# Varying an antibody Fv against a DUF3775 protein

The target is a DUF3775 domain-containing protein from Chromatiaceae.

Target sequence: MLHIRLEALCFIIAKAREFQAKEGVVIPESPENPSDDWAMQVLADHGNDYSVREIQDTLAEFNGRQRAELIALMWLGRGDYDIEEWEVAVDDALGDLSVRAAEYLLAHPMVSDYLEEGLIAHGYYCNE

Starting Fv, numbered sequentially along each chain: VH: EVTLKESGPALVKPTQTLTLTCTFSGFSFSDEGVTLGWIRQPPGKALEWLANIHRKGFTSYNPSLKNRLTISKDTSKNQVVLTMTNMDPVDTATYYCARLKQHILAVWGQGTMVTVSS VL: DIQMTQSPSSLSASVGDRVTITCLASEDIIKMLAWYQQKPGKAPKLLIYAASSLESGVPSRFSGSGSGTDYTLTISSLQPEDFATYYCQQVERRPITFGGGTKVEIK

Folding the sequences together gives this model.
């Protein structure tokens, strides 16, 4: 059972898709620089991006469980977990990962598709 | 403070079944995010993951050993049990219990050495 | 499954040296990587998680860095107690997988 309102989920998916469609967003595939946190680098490079800001503001309203559910939703859509394992996925996302959920999620080039597939696995989908 | 301790036989004959128990304290299966795992290490070799059990009872196994492994828990005793069938001398290793958080092996037991020989 | 390749498999260094150990993932793991230290006869101990975050109680001479597929553990000034084998582990995708280990010997 999702504890995030469907409207909020669909908003995040739409904003992540808008961010991913922008030509200037590059998540390094094979950097020769061993030093930087790529998730934090993405957010630092694009902190003024309206889509990123809107996602960050939305996630600021979420509690730790809701942030973990969002991460678990991506993992479910990515195929790492079956729907029957939902509580395992949520538990695995709790802690440091859920604290930095926006950074983590936006580091994934396909996050909007994964979130949407995870939502479909729960029996929901976004209507424009 | 979180502790884990492995117990079981130090010597097993080929073809026998190994049963190992991990007894833990400082947390329980009623806590959020509790997963226990078993890892082994043959002498002088790398770590090999065996199995995990989640607080809700879901299990996962190393695919190469799946048909030989069973992991279970006893919530009231704070115990996790690993059973491995058809032991062979190549299974000689130190067996560790560990607590996982976000797939990270955050706390390890001391390990128990199991020798498989005739 | 994501394969982890560690290099070198072993090294010898003197006290005070800067030591660098590398770990390559077969695909992008988004800094979801842990480093462990295992002293002879002991269980492994978590040093670093999320590629660069030090576990509580770990000396500051240990540092982790990297992104994408390439990750590095650095010991800035090697101490006698750092004689150990070091393992990397990816935690981005199931199943979790380990590197083959790097044995550090003090001359």
């Amino acid at each position: 059972m999702l504890h995030i309102r469907l409207e909020a989920l669909c908003f995040i998916i739409a904003k992540a898709r808008e961010f991913q469609a922008k030509e200037g967003v590059v998540i390094p595939e094979s950097p020769e620089n061993p030093s930087d946190d790529w998730a934090m680098q993405v957010l630092a490079d694009h902190g003024n991006d309206y889509s990123v800001r809107e996602i960050q503001d939305t996630l600021a309203e979420f509690n730790g469980r809701q942030r973990a559910e969002l991460i678990a939703l991506m993992w479910l859509g990515r195929g790492d977990y079956d729907i029957e394992e939902w509580e395992v996925a949520v538990d695995d996302a709790l802690g440091d990962l859920s604290v930095r959920a926006a950074e983590y999620l936006l580091a994934h080039p396909m996050v909007s598709d994964y979130l949407e597939e995870g939502l479909i696995a729960h029996g929901y989908y976004c209507n424009e | 403070e979180v502790t884990l301790k492995e117990s079981g036989p130090a010597l097993v004959k080929p073809t026998q079944t190994l049963t190992l128990t991990c007894t833990f304290s400082g947390f329980s299966f009623s806590d959020e995010g509790v997963t226990l795992g078993w890892i082994r290490q043959p002498p002088g070799k790398a770590l090999e993951w065996l199995a995990n059990i989640h607080r809700k009872g879901f299990t996962s196994y190393n695919p190469s050993l799946k048909n030989r492994l069973t992991i279970s828990k006893d919530t009231s005793k704070n115990q996790v049990v690993l059973t491995m069938t058809n032991m062979d001398p190549v299974d000689t290793a130190t067996y560790y219990c560990a607590r996982l958080k976000q797939h990270i092996l955050a706390v390890w037991g001391q390990g128990t050495m199991v020798t498989v020989s005739s | 499954d994501i394969q982890m390749t560690q290099s070198p498999s072993s090294l010898s260094a003197s006290v005070g040296d800067r030591v660098t150990i590398t770990c390559l993932a077969s695909e992008d793991i988004i800094k979801m990587l842990a480093w462990y230290q295992q002293k002879p006869g002991k269980a492994p101990k978590l040093l670093i998680y999320a590629a660069s975050s030090l576990e509580s109680g770990v000396p500051s001479r240990f540092s982790g860095s990297g992104s994408g597929t390439d990750y590095t553990l650095t010991i800035s000034s090697l101490q006698p107690e750092d004689f150990a084998t070091y393992y990397c582990q990816q935690v981005e995708r199931r199943p979790i997988t380990f590197g083959g280990g790097t044995k550090v010997e003090i001359k």

All structures here are predicted, and every shift in binding is computed from them rather than measured.

## Round 1: VL S52D

Is VL S52D a gain or a loss for binding? A predicted gain, and it becomes the running best.

The serine, in CDR-L2, has no steady partner, while aspartate just reaches target R100. Opposite charges may help, but so may a shift in pose that gives VH R55 a salt bridge to target E87 and rests VL I30 against target Y104.

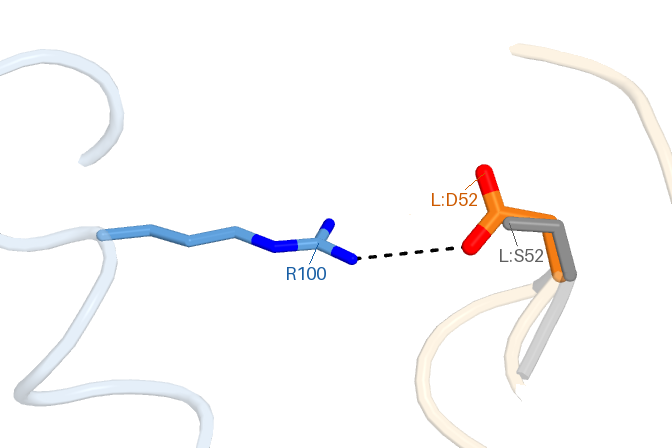
VL S52D near target R100, with the old binder laid onto the new pose: old side chain gray, new one orange, target blue. In every panel, a dashed line is a polar contact in that particular model; the text goes by what most predictions agree on, which may be fewer bonds.

## Round 2: VH F58H and VL K31L/R94K

What's the verdict on VH F58H with VL K31L/R94K? Unfavorable, with weaker predicted binding, so the running best stands.

VL R94 in CDR-L3 holds three target residues: it hydrogen-bonds to the D80 backbone, leans on Y81 and pairs with E85. Lysine only grazes Y81. Histidine at VH 58 keeps target E85 and V88 but loses E84, and neither residue at VL 31 makes steady contact. The pose also shifts, breaking salt bridges to target R65 and E87, so blame is hard to assign.

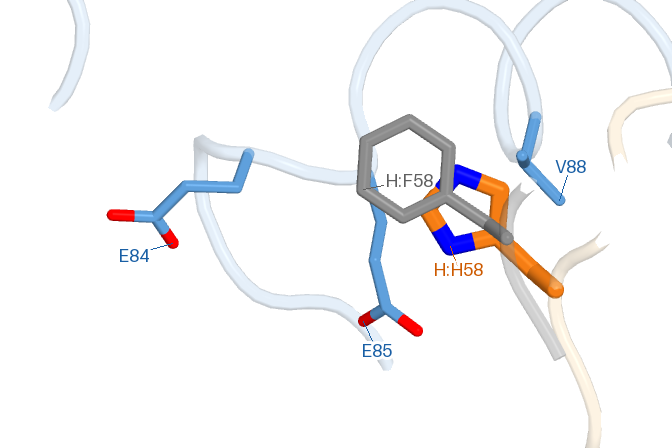
VH F58H beside target E84, E85 and V88.

## Round 3: VL R94W

Is VL R94W bad news for binding? Yes, the prediction is far worse, and the change is dropped.

The variant cannot be placed reliably on the target. A bulky, neutral ring plausibly makes a poor substitute for arginine beside the target's acidic D80 and E85.

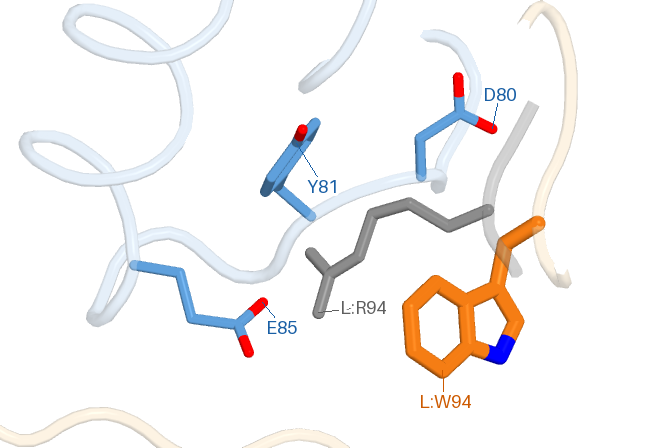
VL R94W with target D80, Y81 and E85.

## Round 4: VL D28L

Does VL D28L leave binding increased, decreased or unchanged? About unchanged in the model, so the aspartate stays.

Leucine reaches target P109 from a position that had no steady contact. Meanwhile, VH E32 and R55 lose their salt bridges to target R65 and E87, which may cancel any benefit.

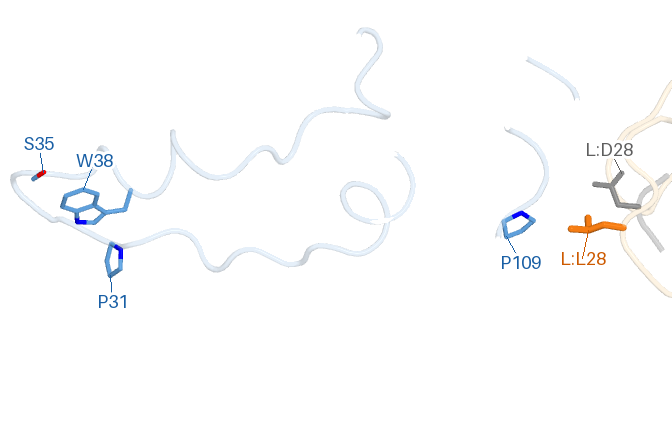
VL D28L with target P31, S35, W38 and P109.

## Round 5: VH K56E and VL D28E/R94N

What should we expect from VH K56E with VL D28E/R94N? Binding is expected to fall sharply, and none of the changes is kept.

Asparagine at VL 94 retains none of arginine's contacts. VH 56 loses its light touch on target E87, and neighboring VH R55 loses its bridge to the same residue. VL 28 stays out of contact. Removing positive charge opposite an acidic surface is a likely cause.

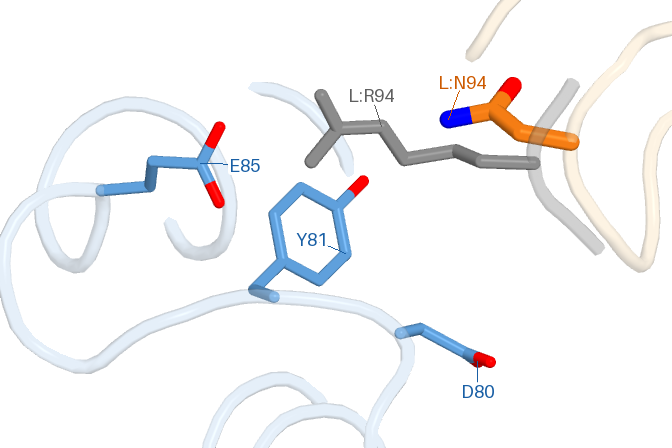
VL R94N with target D80, Y81 and E85.

## Round 6: VH R55Y and VL K31I/R94K

Is VH R55Y with VL K31I/R94K a gain or a loss? The prediction is a wash, and the running best holds.

Tyrosine gives up salt bridges to target E87 and D91, only brushing the latter. In a shifted pose, VL I31 skims target R100, and VL K94 skims target D80 and Y81. The contacts don't explain why these losses cost so little.

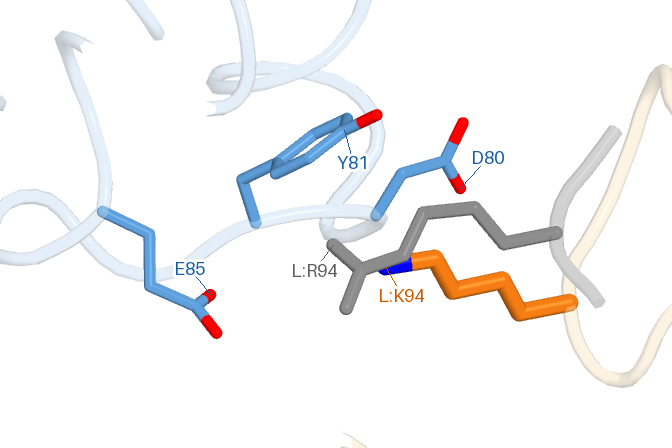
VL R94K with target D80, Y81 and E85.

## Round 7: VH E32M/R55Y and VL R93Y

What's the verdict on VH E32M/R55Y with VL R93Y? Strongly unfavorable for predicted binding, so the set is discarded.

No dependable pose emerges. Each replaced residue made salt bridges: VH E32 to target R65, VH R55 to target E87 and D91, and VL R93 to target D80. Losing them together may be more than the interface can absorb.

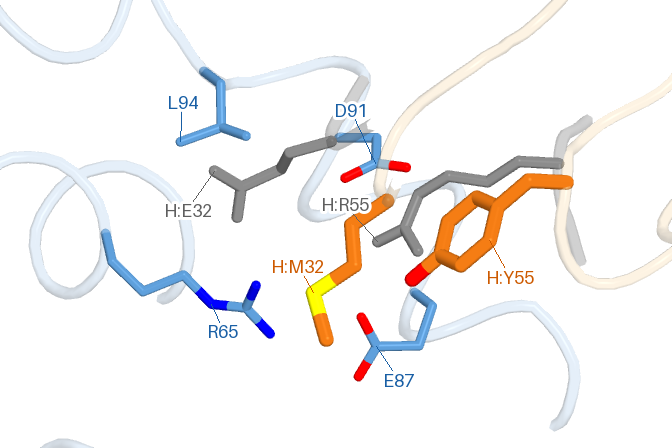
VH E32M/R55Y laid onto the earlier pose, with target R65, E87, D91 and L94.

## Round 8: VL M32F

Does VL M32F spell trouble? Yes, modelled binding is far weaker, and methionine stays.

This CDR-L1 methionine nestles against L97 and Y104, both in helical parts of the target. With phenylalanine the pose is uncertain, perhaps because a rigid ring cannot fit where a flexible chain does.

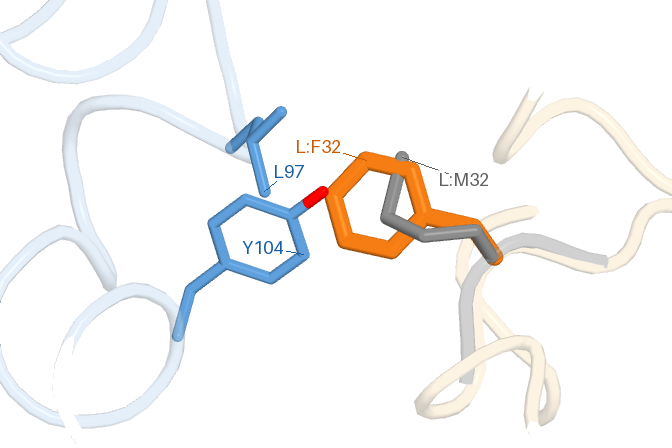
VL M32F laid onto the earlier pose, with target L97 and Y104.

## Round 9: VH H103R

Does VH H103R raise binding, lower it or leave it alone? It raises predicted binding greatly and joins VL S52D in the running best.

The CDR-H3 histidine touches and hydrogen-bonds to target D92. Arginine makes a salt bridge there, lies against target W75 and Y81, and hydrogen-bonds to Y81. Its length and positive charge seem well matched to an acid with aromatic neighbors.

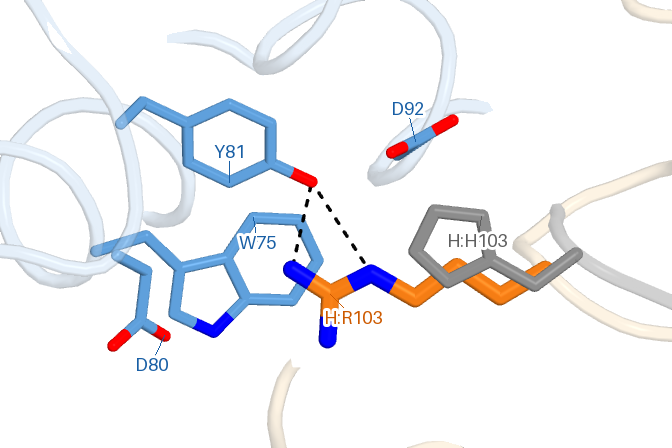
VH H103R among target W75, D80, Y81 and D92.

## Round 10: VL M32D

What is the expected effect of VL M32D? Much weaker predicted binding, so it is set aside.

Aspartate still touches target Y104 and even hydrogen-bonds to it, but loses target L97. The bridge from VH E32 to target R65 also goes. A short, charged side chain probably cannot replace methionine's hydrophobic packing.

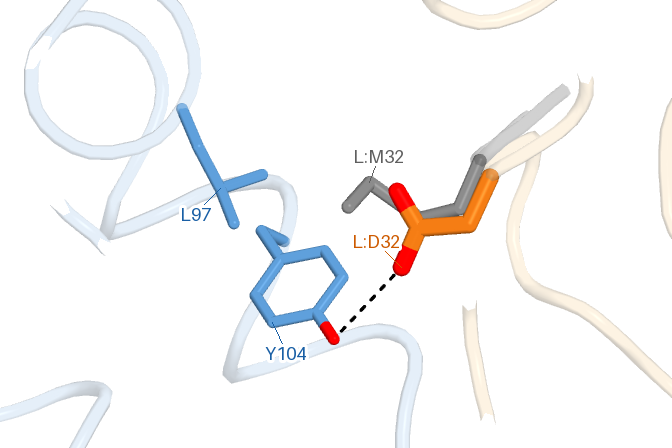
VL M32D beside target L97 and Y104.

## Round 11: VH K101R/Q102G and VL K31F

Is VH K101R/Q102G with VL K31F a gain or a loss? A computed gain, and all three changes are carried forward.

Neither lysine had a steady partner. Now VH R101 forms a salt bridge with target D96, and VL F31 lies across target L97, R100, E103 and Y104. Glycine at VH 102 gives up a hydrogen bond to the target's L94 backbone. Elsewhere, the VL A50 backbone gains a hydrogen bond to target R100, while VL Y49 loses one to target D96. The new contacts plausibly outweigh the losses, though no single change can take the credit.

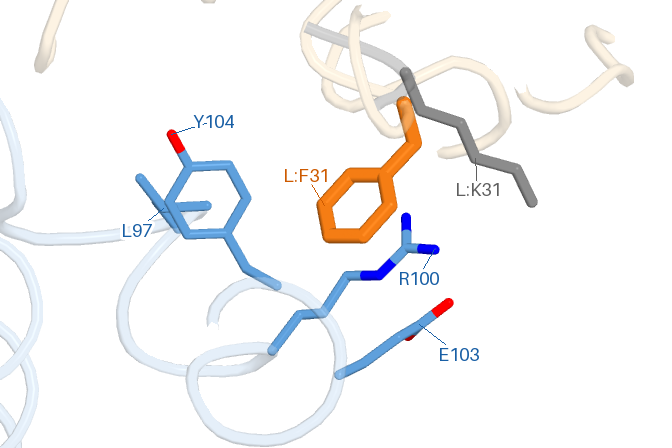
VL K31F with target L97, R100, E103 and Y104.

## Round 12: VH F58H

What's the verdict on VH F58H alone? Neutral: predicted binding barely moves, and phenylalanine remains.

Histidine keeps target V88 and trades packing against target E84 and E85 for a hydrogen bond to the E84 backbone. This hints that the VL changes drove the loss in round 2, although the surrounding design now differs.

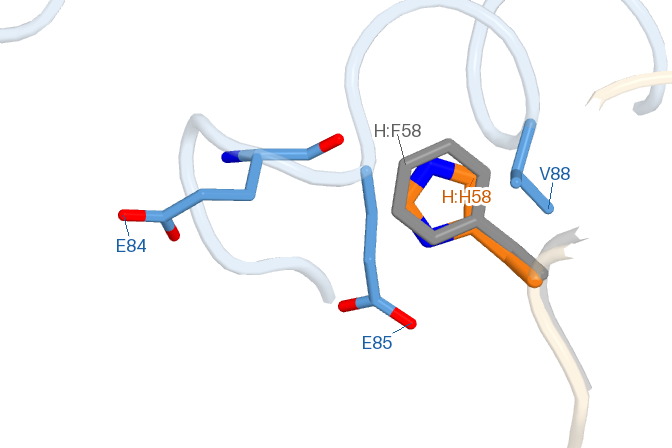
VH F58H with target E84, E85 and V88, the old binder laid onto the new pose.

## Round 13: VH G102S and VL Y49S/R93V

Is VH G102S with VL Y49S/R93V bad news? Yes, computed binding weakens, and the running best stays.

Both serines make hydrogen bonds, VH S102 to the target's L94 backbone and VL S49 to target D96, where tyrosine had packed. Valine at VL 93, however, loses the salt bridge to target D80 and hardly reaches target R78. That loss is a reasonable suspect, but it isn't tested alone.

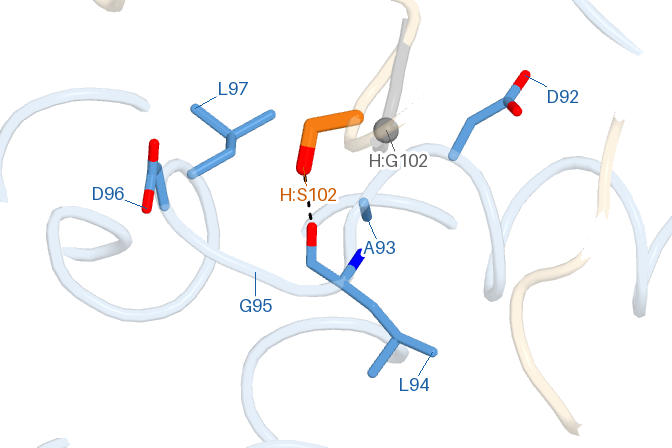
VH G102S beside target D92 through L97, the old binder laid onto the new pose.

## Round 14: VL M32I

Is binding increased, decreased or unchanged by VL M32I? Decreased in the model, so the change is not kept.

Isoleucine meets target L97 and Y104 just as methionine does, so the contacts offer no explanation. Its branched shape may fit less comfortably.

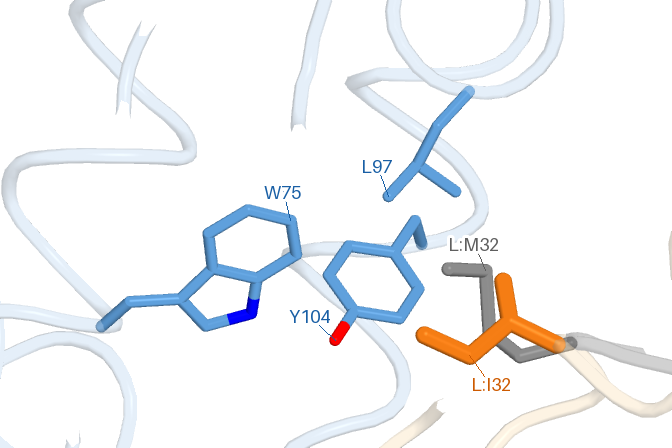
VL M32I with target W75, L97 and Y104.

## Round 15: VH G102Q and VL F31L/M32E

What should VH G102Q with VL F31L/M32E do to binding? It is expected to diminish it greatly, and the set is dropped.

Glutamine regains its hydrogen bond to the target's L94 backbone. But leucine holds none of VL F31's contacts, and VL E32 keeps target Y104 while losing L97, echoing the earlier aspartate. Polar links to target D91, D96 and R100 also disappear. Weakened CDR-L1 packing is a likely contributor.

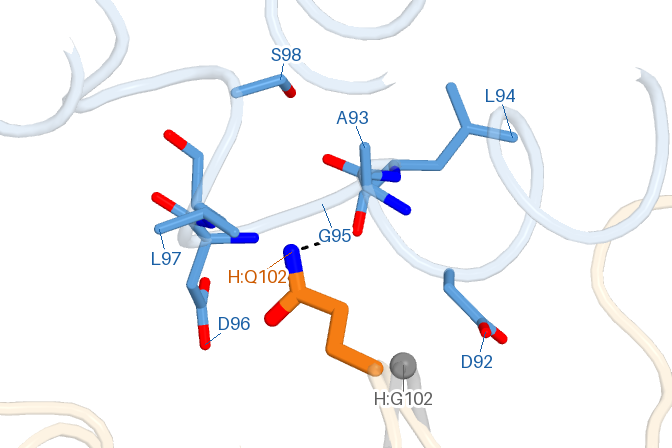
VH G102Q beside target D92 through S98, the old binder laid onto the new pose.

## Round 16: VH H54N/R103W and VL F31D

Is VH H54N/R103W with VL F31D a gain or a loss? A large predicted loss, leaving the running best in place.

With no trustworthy pose, only the old contacts offer clues. VH H54 lay against target E87, V88 and D91, hydrogen-bonding to the last. Tryptophan cannot reproduce VH R103's salt bridge to target D92, and VL D31 would put an acid near target L97 and E103. Any of these could matter.

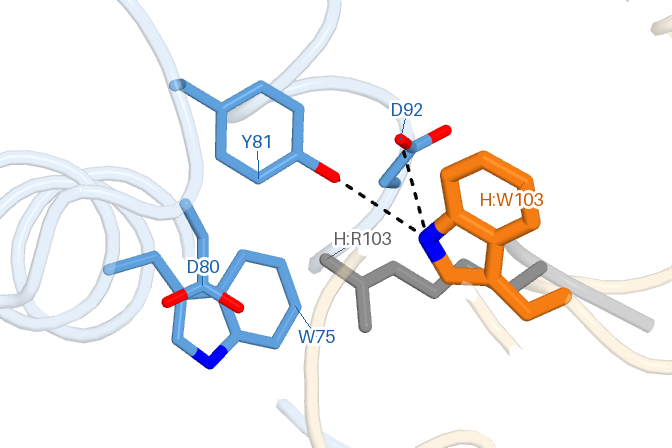
VH R103W with target W75, D80, Y81 and D92.

## The best design overall

The round 11 design ranks highest, with far better predicted binding than the start and a confidently modelled interface. It carries VH K101R/Q102G/H103R and VL K31F/S52D.

Final sequence: VH: EVTLKESGPALVKPTQTLTLTCTFSGFSFSDEGVTLGWIRQPPGKALEWLANIHRKGFTSYNPSLKNRLTISKDTSKNQVVLTMTNMDPVDTATYYCARLRGRILAVWGQGTMVTVSS VL: DIQMTQSPSSLSASVGDRVTITCLASEDIIFMLAWYQQKPGKAPKLLIYAADSLESGVPSRFSGSGSGTDYTLTISSLQPEDFATYYCQQVERRPITFGGGTKVEIK

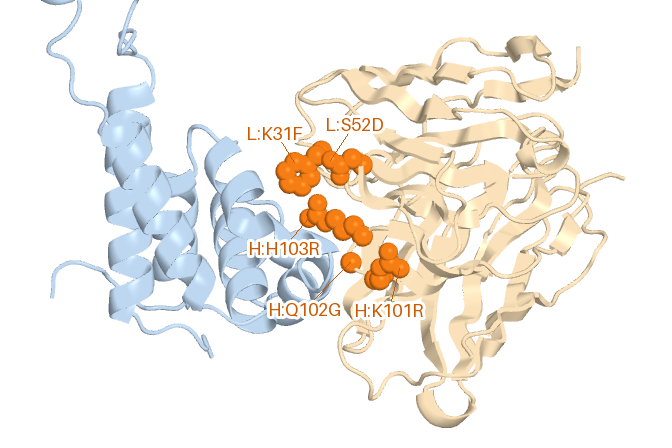
The final complex, with the target pale blue, the binder pale orange and side chains that differ from the start as orange spheres.

## What this target wants from a binder

The predictions favor arginines facing the target's acids. The clearest case is VH 103, which reaches target D92 beside W75 and Y81. VL R94 pairs with target E85, while VL R93 and VH R101 pair with target D80 and D96, though those two are only varied in combinations. VH R55 bridges to target E87 and D91, yet one variant replaces both it and VL R94 at little cost, so not every bridge looks essential. Where the target is positive, acids fit: VL D52 meets target R100, and VH E32 meets target R65.

The predictions also favor hydrophobic packing over target L97 and Y104. Methionine at VL 32 beats every alternative tried, with phenylalanine beside it at VL 31 in the best design. VH 58 and VL 28 appear more forgiving.

They argue against acids, phenylalanine or isoleucine at VL 32, against tryptophan at VL 94, and generally against shedding several salt bridges at once. In these variants, an added hydrogen bond is no guarantee of making up for lost packing or a lost charge pair.